# Editing a nanobody against a Corynebacterium DUF2218 protein

Let's begin with a glutamate near the start of the target's chain, where a serine, a histidine and an arginine from our nanobody all meet. The target is a DUF2218 domain-containing protein from Corynebacterium, and the site is mostly beta strand, rich in threonines and glutamates.

Here is the target: MTTESTAHVITDRPGRYGKQLTSHLGRRLQSSWDAEAEHGQITFGGEEFSGGLVGEVTLTAAEGTLLLELTTEEQHVEQIESVVGRHLVGFGKKDELNVSFERSNGTAGTSYTAADAPGPKPREER

And here is the starting nanobody: QVQLVESGGGLVQPGRSLRLSCAASGYKINLFIMAWYRQAPGKQRELVASITPLSLTHYADSVKGRFTISRDNGKNTVYLQMNSLKPEDTAVYYCNVRALDYWGQGTQVTVSS

Predicted starting complex, target first:
């Protein structure tokens, strides 16, 4: 059983972040980015997700917004939202990006801010 | 510019089948989520089915097990196989490129005795 999850990420640079996310995650996942269309996709599957294709996200740059559309097996929706959301807010720390997902299955989607970015905090800032 | 042309609608008896096609031109749809929506008179447009670039599918509860969405990227075309049709399936059916908000003109499906 699949569910849909959608986020509209407000930014003046949606194409830059779309390309950056697909390139970064493309190191471990199948991905593509069409620079002319400013549109891409990332697939989620393999050993990291118990084999097989378990989800896909498409990314579309629009005026002032990066549209993220996720289709996934329901049991993986939170994990995939986390992978996409945490990396994106990490790339956009200086822009203070927010990623909030809305799901079609009636459950609350997850949300991410700069505090959720992957990586250790610098010691001098403690 | 993208053009979407739906076809395959018509008048059929309950329990019969129809296959809708949506041919896209002016743009390759292979990396986009494609969807079928429908709108009955006096009702809001509702999602029927969607399909991802690698063919993950999603269906409205009302059509699960009866309808099948598919795509043929070589023909730049999306299909909706509608089996076991019911009078409640009567509507105009629209093809949509989800992220670009591109819509076809629609094809009428009427299921009537």
């Amino acid at each position: 059983m699949t569910t849909e999850s959608t986020a509209h990420v407000i930014t003046d640079r949606p194409g830059r972040y779309g390309k950056q996310l697909t390139s970064h995650l493309g190191r471990r996942l199948q991905s593509s980015w069409d620079a002319e269309a400013e549109h891409g996709q990332i697939t989620f599957g393999g050993e990291e997700f118990s084999g097989g294709l378990v989800g896909e996200v498409t990314l579309t740059a629009a005026e002032g917004t990066l549209l993220l559309e996720l289709t996934t097996e329901e049991q993986h929706v939170e994990q995939i939202e986390s992978v996409v959301g945490r990396h994106l807010v990490g790339f956009g720390k200086k822009d203070e990006l927010n990623v909030s997902f809305e799901r079609s299955n009636g459950t609350a989607g997850t949300s991410y801010t700069a505090a959720d970015a992957p990586g250790p905090k610098p010691r001098e800032e403690r | 510019q993208v053009q979407l042309v739906e076809s395959g609608g018509g008048l059929v008896q309950p329990g019969r089948s129809l296959r809708l096609s949506c041919a896209a031109s002016g743009y390759k749809i292979n990396l986009f989520i494609m969807a079928w929506y429908r709108q009955a008179p006096g009702k809001q447009r509702e999602l029927v089915a969607s399909i991802t670039p690698l063919s993950l599918t999603h269906y409205a509860d009302s059509v699960k097990g009866r309808f099948t969405i598919s795509r043929d990227n070589g023909k730049n075309t999306v299909y909706l196989q509608m089996n076991s049709l019911k009078p409640e399936d009567t509507a105009v059916y629209y093809c949509n490129v989800r992220a670009l908000d591109y819509w076809g003109q629609g094809t009428q499906v009427t299921v009537s005795s």

All the structures and binding effects we discuss are computed, and it would take experiments to confirm them. Numbering runs sequentially along each chain, with no antibody scheme.

Our glutamate is Glu4. The nanobody's CDR1 lies against the target's His39, Thr58 and Glu69. CDR2 hydrogen-bonds to Thr2, Glu4 and Glu56, while Arg98 of CDR3 forms salt bridges with Glu4 and Glu69. Each round edits the running best and is compared with it.

## Round 1: H58Y

H58Y, in CDR2, is predicted to be very damaging. The nanobody's His58 hydrogen-bonds to the backbone of the target's Thr2 and rests against Glu4. With tyrosine there, no reliable binding arrangement emerges, so we have no new contacts to inspect. Perhaps the larger ring is hard to accommodate in this particular design. We keep the starting sequence.

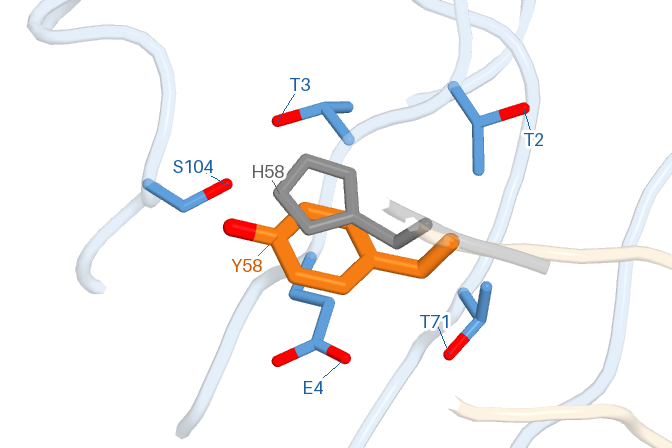
H58Y near the target's Thr2, Glu4 and Ser104, with the old side chain gray, the new one orange and target residues blue. The close-ups each come from a single predicted structure, whose polar contacts are dashed; some don't hold up in repeat predictions, and the text doesn't count them.

## Round 2: F32M

With F32M, in CDR1, the nanobody is predicted to bind more weakly. Its Phe32 lies against the target's His39, whereas the methionine variant cannot be placed with confidence. Methionine is still hydrophobic, but it is flexible and has no flat face, which suggests that ring-to-ring contact matters here. Phenylalanine stays.

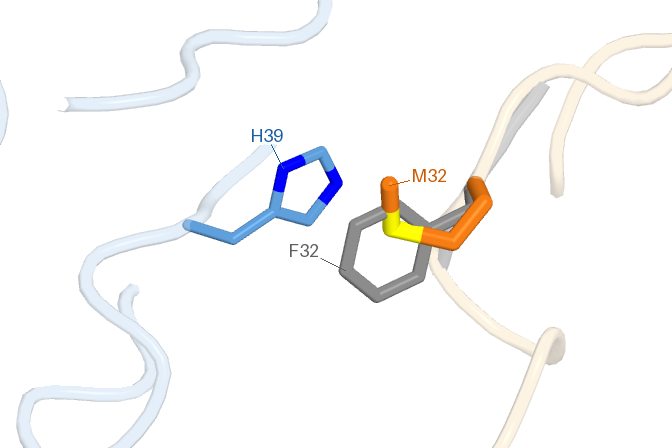
F32M beside the target's His39.

## Round 3: I33A

Next door in CDR1, I33A is expected to hurt badly. Isoleucine reaches the target's Thr58 and Glu69, and once it is cut back to alanine, the geometry of the complex becomes uncertain. A lone methyl group is probably too short to span the gap to those strands. We discard the edit.

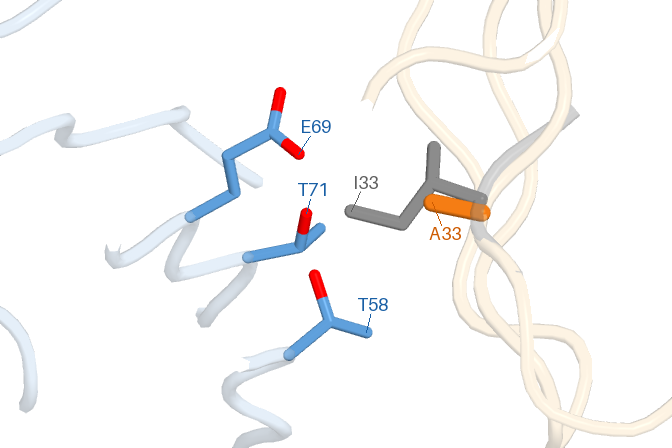
I33A opposite the target's Thr58, Glu69 and Thr71.

## Round 4: I33K+L56Y

The pair I33K+L56Y is predicted to be harmful. In CDR1, Lys33 trades isoleucine's packing for salt bridges with the target's Glu4 and Glu69. In CDR2, Tyr56 keeps leucine's contacts with the target's Gly55 and Thr71, but touches Thr2 in place of Leu53.

Some packing appears elsewhere, yet the nanobody's Ser50 and Thr57 lose their hydrogen bonds, and its Thr52 no longer rests on the target's Glu56. That loosening of CDR2 may outweigh the new charge pairs, though this round cannot separate the two edits. The running best is unchanged.

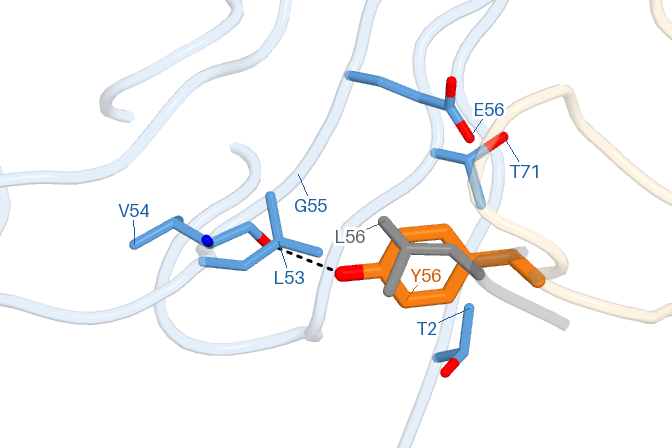
L56Y among the target's Thr2, Leu53, Gly55 and Thr71.

## Round 5: L31R

L31R, in CDR1, is predicted to stabilize the complex. Leucine's only contact is a backbone hydrogen bond to the target's His39. Arginine preserves that bond and adds a salt bridge to the target's Asp34. The likely gain is that an idle side chain gives way to one long enough, and suitably charged, to reach a carboxylate. We carry Arg31 forward.

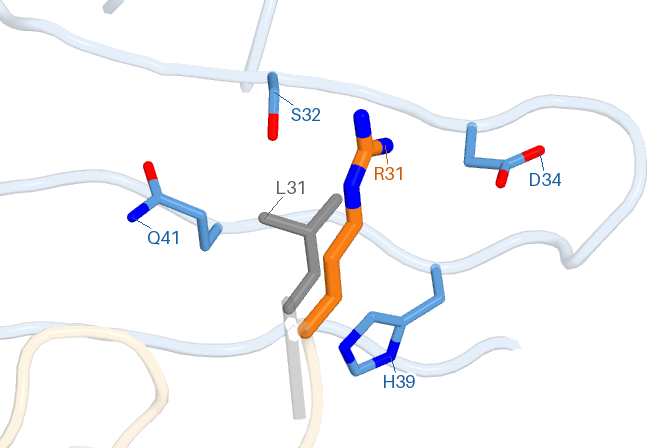
L31R with the target's Ser32, Asp34, His39 and Gln41.

## Round 6: P53S+H58F

Together, the CDR2 edits P53S+H58F are predicted to destabilize the complex severely. Beforehand, proline sits against the target's Thr58, and histidine engages Thr2 and Glu4. Afterward, the nanobody has no dependable placement. Serine relaxes proline's backbone constraint, and a phenylalanine side chain cannot make histidine's hydrogen bond, so either could be responsible. We take neither.

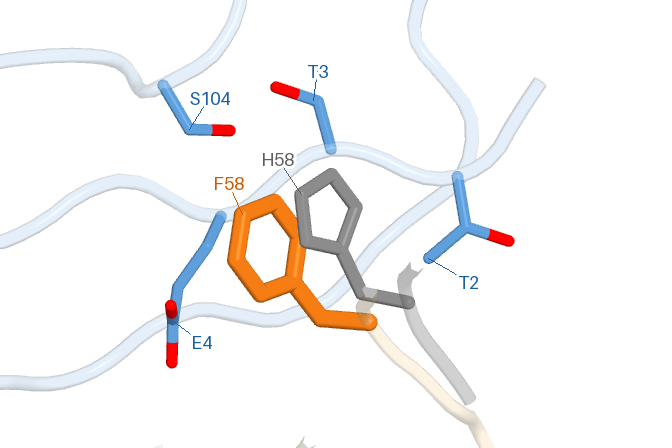
H58F near the target's Thr2, Thr3, Glu4 and Ser104.

## Round 7: H58S

H58S is expected to hurt. The histidine's hydrogen bond to the target's Thr2 backbone disappears, and its packing against Glu4 dwindles to a glancing touch. Serine is polar, but it seems too short to reach these partners from its place in CDR2. The running best keeps histidine.

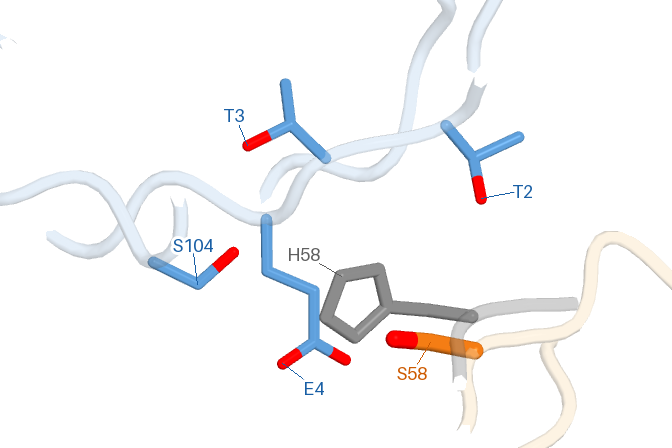
H58S facing the target's Thr2, Thr3 and Glu4.

## Round 8: F32E

The F32E variant is predicted to bind far more weakly. The ring that meets the target's His39 is gone, and no trustworthy model of the complex results. Glutamate also brings negative charge toward an already acidic surface, which may be why it fares worse than methionine. We leave it behind.

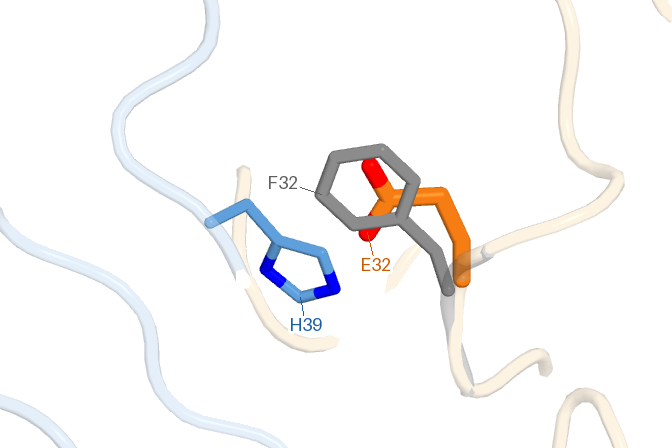
F32E beside the target's His39, with the variant laid onto the earlier design's pose.

## Round 9: I33L

I33L is predicted to be harmless, with essentially no change in binding. Where isoleucine presses against the target's Thr58 and Glu69, leucine only grazes them, along with Glu4 and Thr71. Meanwhile, the nanobody's His58 picks up contact with the target's Thr3. Similar bulk apparently suffices where alanine does not, but without a gain we stay with isoleucine.

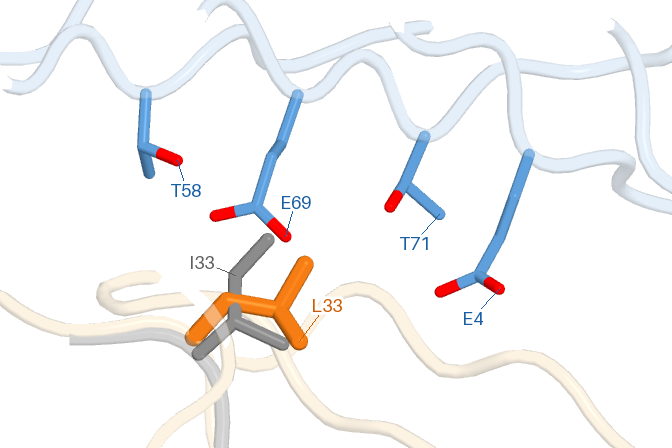
I33L among the target's Glu4, Thr58, Glu69 and Thr71.

## Round 10: R31L+P53S

R31L+P53S is predicted to be very harmful. It removes both the arginine that pairs with the target's Asp34 and the proline that rests on Thr58, and the new contacts cannot be read reliably. Undoing round 5 presumably costs something. P53S has now appeared in two large losses, which casts suspicion on it, although another edit accompanies it each time. Arg31 and Pro53 remain in the nanobody.

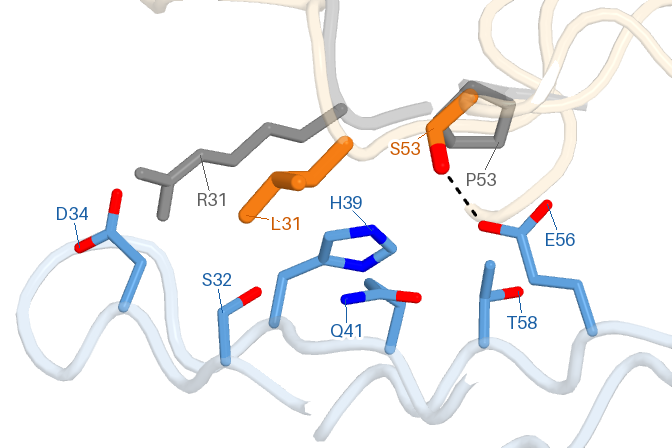
R31L+P53S with the target's Asp34, His39, Glu56 and Thr58.

## Round 11: I33K

On its own, I33K is predicted to be advantageous. Isoleucine's packing against the target's Thr58 and Glu69 gives way to salt bridges with Glu4 and Glu69. The nanobody's Arg98 surrenders its bridges to those same glutamates and settles against Leu67, while CDR2 gains packing with the target's Thr2 and Thr3.

So the acidic pair changes partners, and lysine may be better placed to serve it. This points toward L56Y as the trouble in round 4, though that design also lacks Arg31. Lys33 joins the running best.

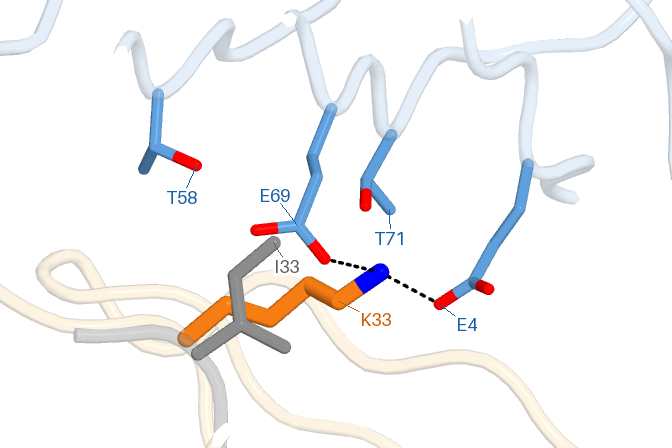
I33K opposite the target's Glu4, Thr58, Glu69 and Thr71.

## Round 12: H58Y

We return to H58Y, and now it is predicted to be helpful. Histidine here hydrogen-bonds to the target's Thr2 and touches Thr3 and Glu4. Tyrosine gives up the Thr2 bonds, keeps that packing, and extends to the target's Ser104, making both a contact and a hydrogen bond. The nanobody's Lys33 and framework Leu47 also close in on Glu4.

Notice that this is the very edit from round 1. Only Arg31 and Lys33 distinguish the two backgrounds, so they plausibly anchor the nanobody in a way that lets the larger ring fit. We keep Tyr58.

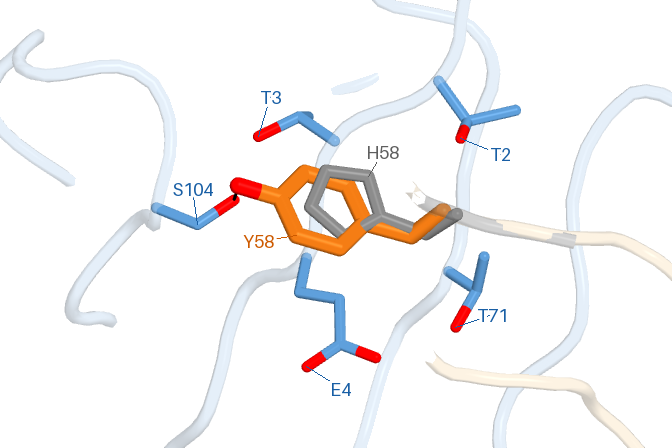
H58Y alongside the target's Thr2, Thr3, Glu4 and Ser104.

## Round 13: F32Y+L54Y

With F32Y+L54Y, the nanobody is predicted to bind more tightly. Its Tyr32 lies against the target's His39, just as phenylalanine does. In CDR2, Tyr54 retains leucine's contacts with the target's Thr43 and Glu56, including the backbone hydrogen bond to Glu56. It also reaches Gln41 and Gln30, hydrogen-bonding to the latter.

Elsewhere, the nanobody's Pro53 meets Glu56 and its Arg98 bonds to the target's His8, while its Lys33 loses packing against Glu4. The added contacts make Tyr54 the tempting explanation, but neither edit is tested alone. Both go forward.

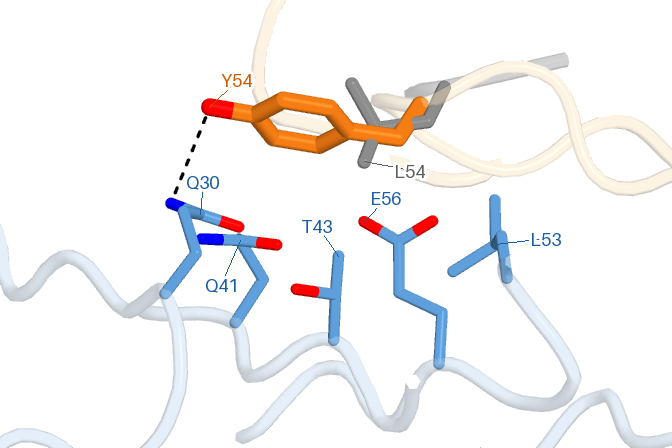
L54Y among the target's Gln30, Gln41, Thr43 and Glu56.

## Round 14: L56Q

L56Q is predicted to be highly damaging. This CDR2 leucine covers the target's Thr2, Gly55 and Thr71, and with glutamine no convincing bound arrangement is found. Glycine leaves a low spot on a strand that a nonpolar side chain can fill, whereas an amide might shed water there without finding hydrogen-bond partners. We retain leucine.

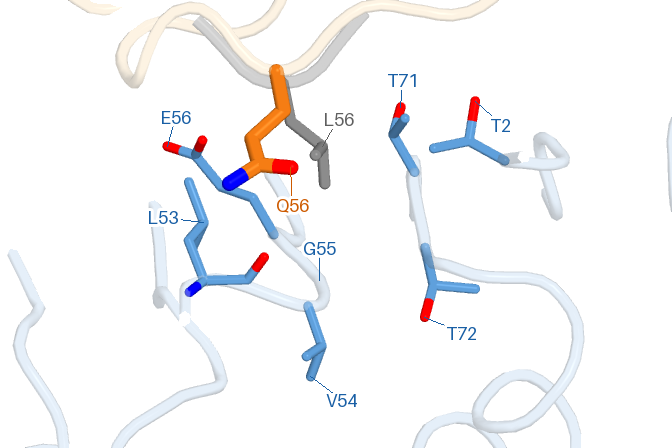
L56Q near the target's Thr2, Gly55 and Thr71, with the variant overlaid on the earlier design's pose.

## Round 15: Y32R

Y32R, in CDR1, is predicted to destabilize the complex greatly. Like tyrosine, arginine lies against the target's His39, and it even adds a hydrogen bond. However, the nanobody's Lys33 exchanges its Glu69 salt bridge for a hydrogen bond to the target's Thr71, and its Arg98 drops the His8 bond to pair with Glu69.

The contacts alone do not explain so large a loss, though it fits a preference for an aromatic ring at this position. Tyrosine stays.

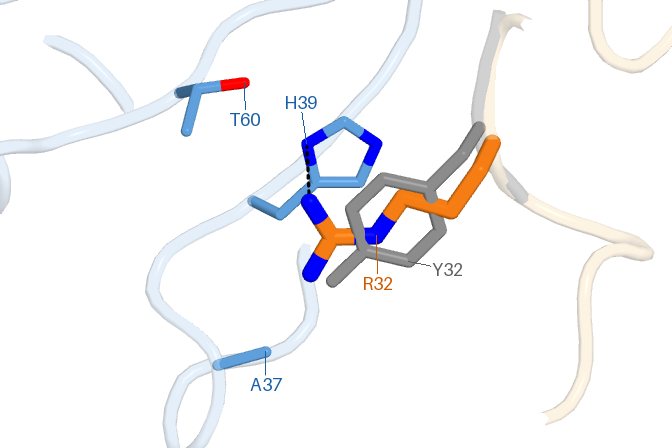
Y32R with the target's Ala37, His39 and Thr60.

## Round 16: A99S

A99S, in CDR3, is predicted to be tolerated, leaving binding about the same. Alanine and serine both rest against the target's Thr60. The added hydroxyl makes no new bond to the target, so one small residue seems as good as the other. We keep alanine.

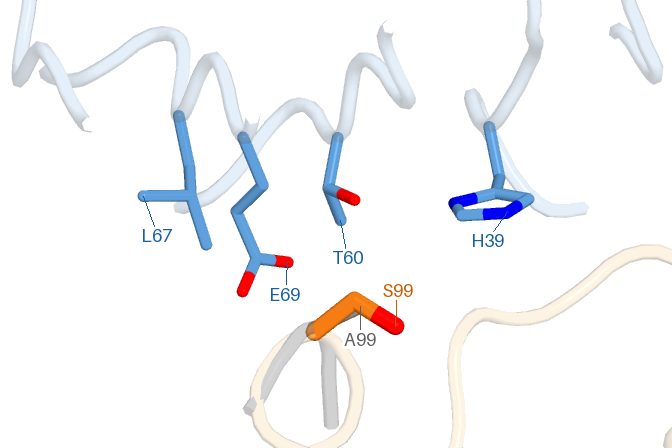
A99S near the target's Thr60, Leu67 and Glu69.

## What this target wants

The best design overall carries L31R+F32Y+I33K+L54Y+H58Y. It is predicted to bind far more tightly than the starting nanobody, and its interface is modelled with confidence.

Here is its sequence: QVQLVESGGGLVQPGRSLRLSCAASGYKINRYKMAWYRQAPGKQRELVASITPYSLTYYADSVKGRFTISRDNGKNTVYLQMNSLKPEDTAVYYCNVRALDYWGQGTQVTVSS

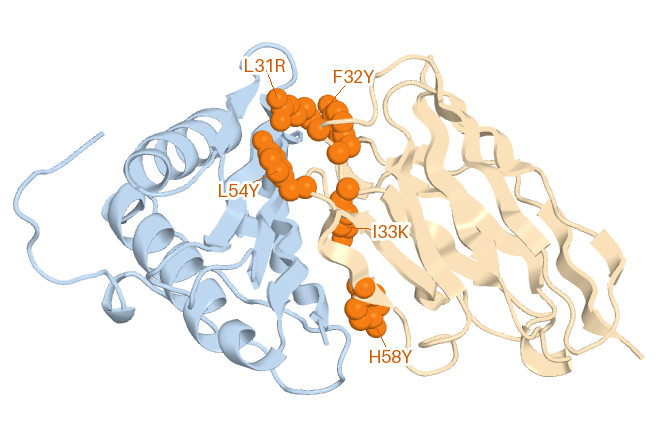
The whole final complex, with the target pale blue, the nanobody pale orange and the side chains that differ from the start as orange spheres.

So what do we take away? In CDR1, the predictions favor an aromatic ring flanked by positive charges. Lys33 pairs with the target's Glu4 and Glu69, and phenylalanine or tyrosine at position 32 meets the target's His39. Arg31 is favored too, although its salt bridge to the target's Asp34 is absent from the final model.

In CDR2, they favor keeping Pro53, a nonpolar Leu56, and the hydrogen bonds made by Ser50, Thr52 and the backbone at positions 54 and 57. Tyrosines at 54 and 58 extend the interface to the target's Gln30 and Ser104. The first is tested only alongside F32Y, and the second is expected to help with Arg31 and Lys33 in place, but to hurt in the starting design. In CDR3, Arg98 reaches the target's His8, Leu67 and Glu69, and a small residue suffices at position 99.

The predictions argue against nonaromatic side chains at nanobody position 32, very short ones at 33 or 58, and glutamine at 56. With less certainty, they also disfavor serine at 53 and tyrosine at 56.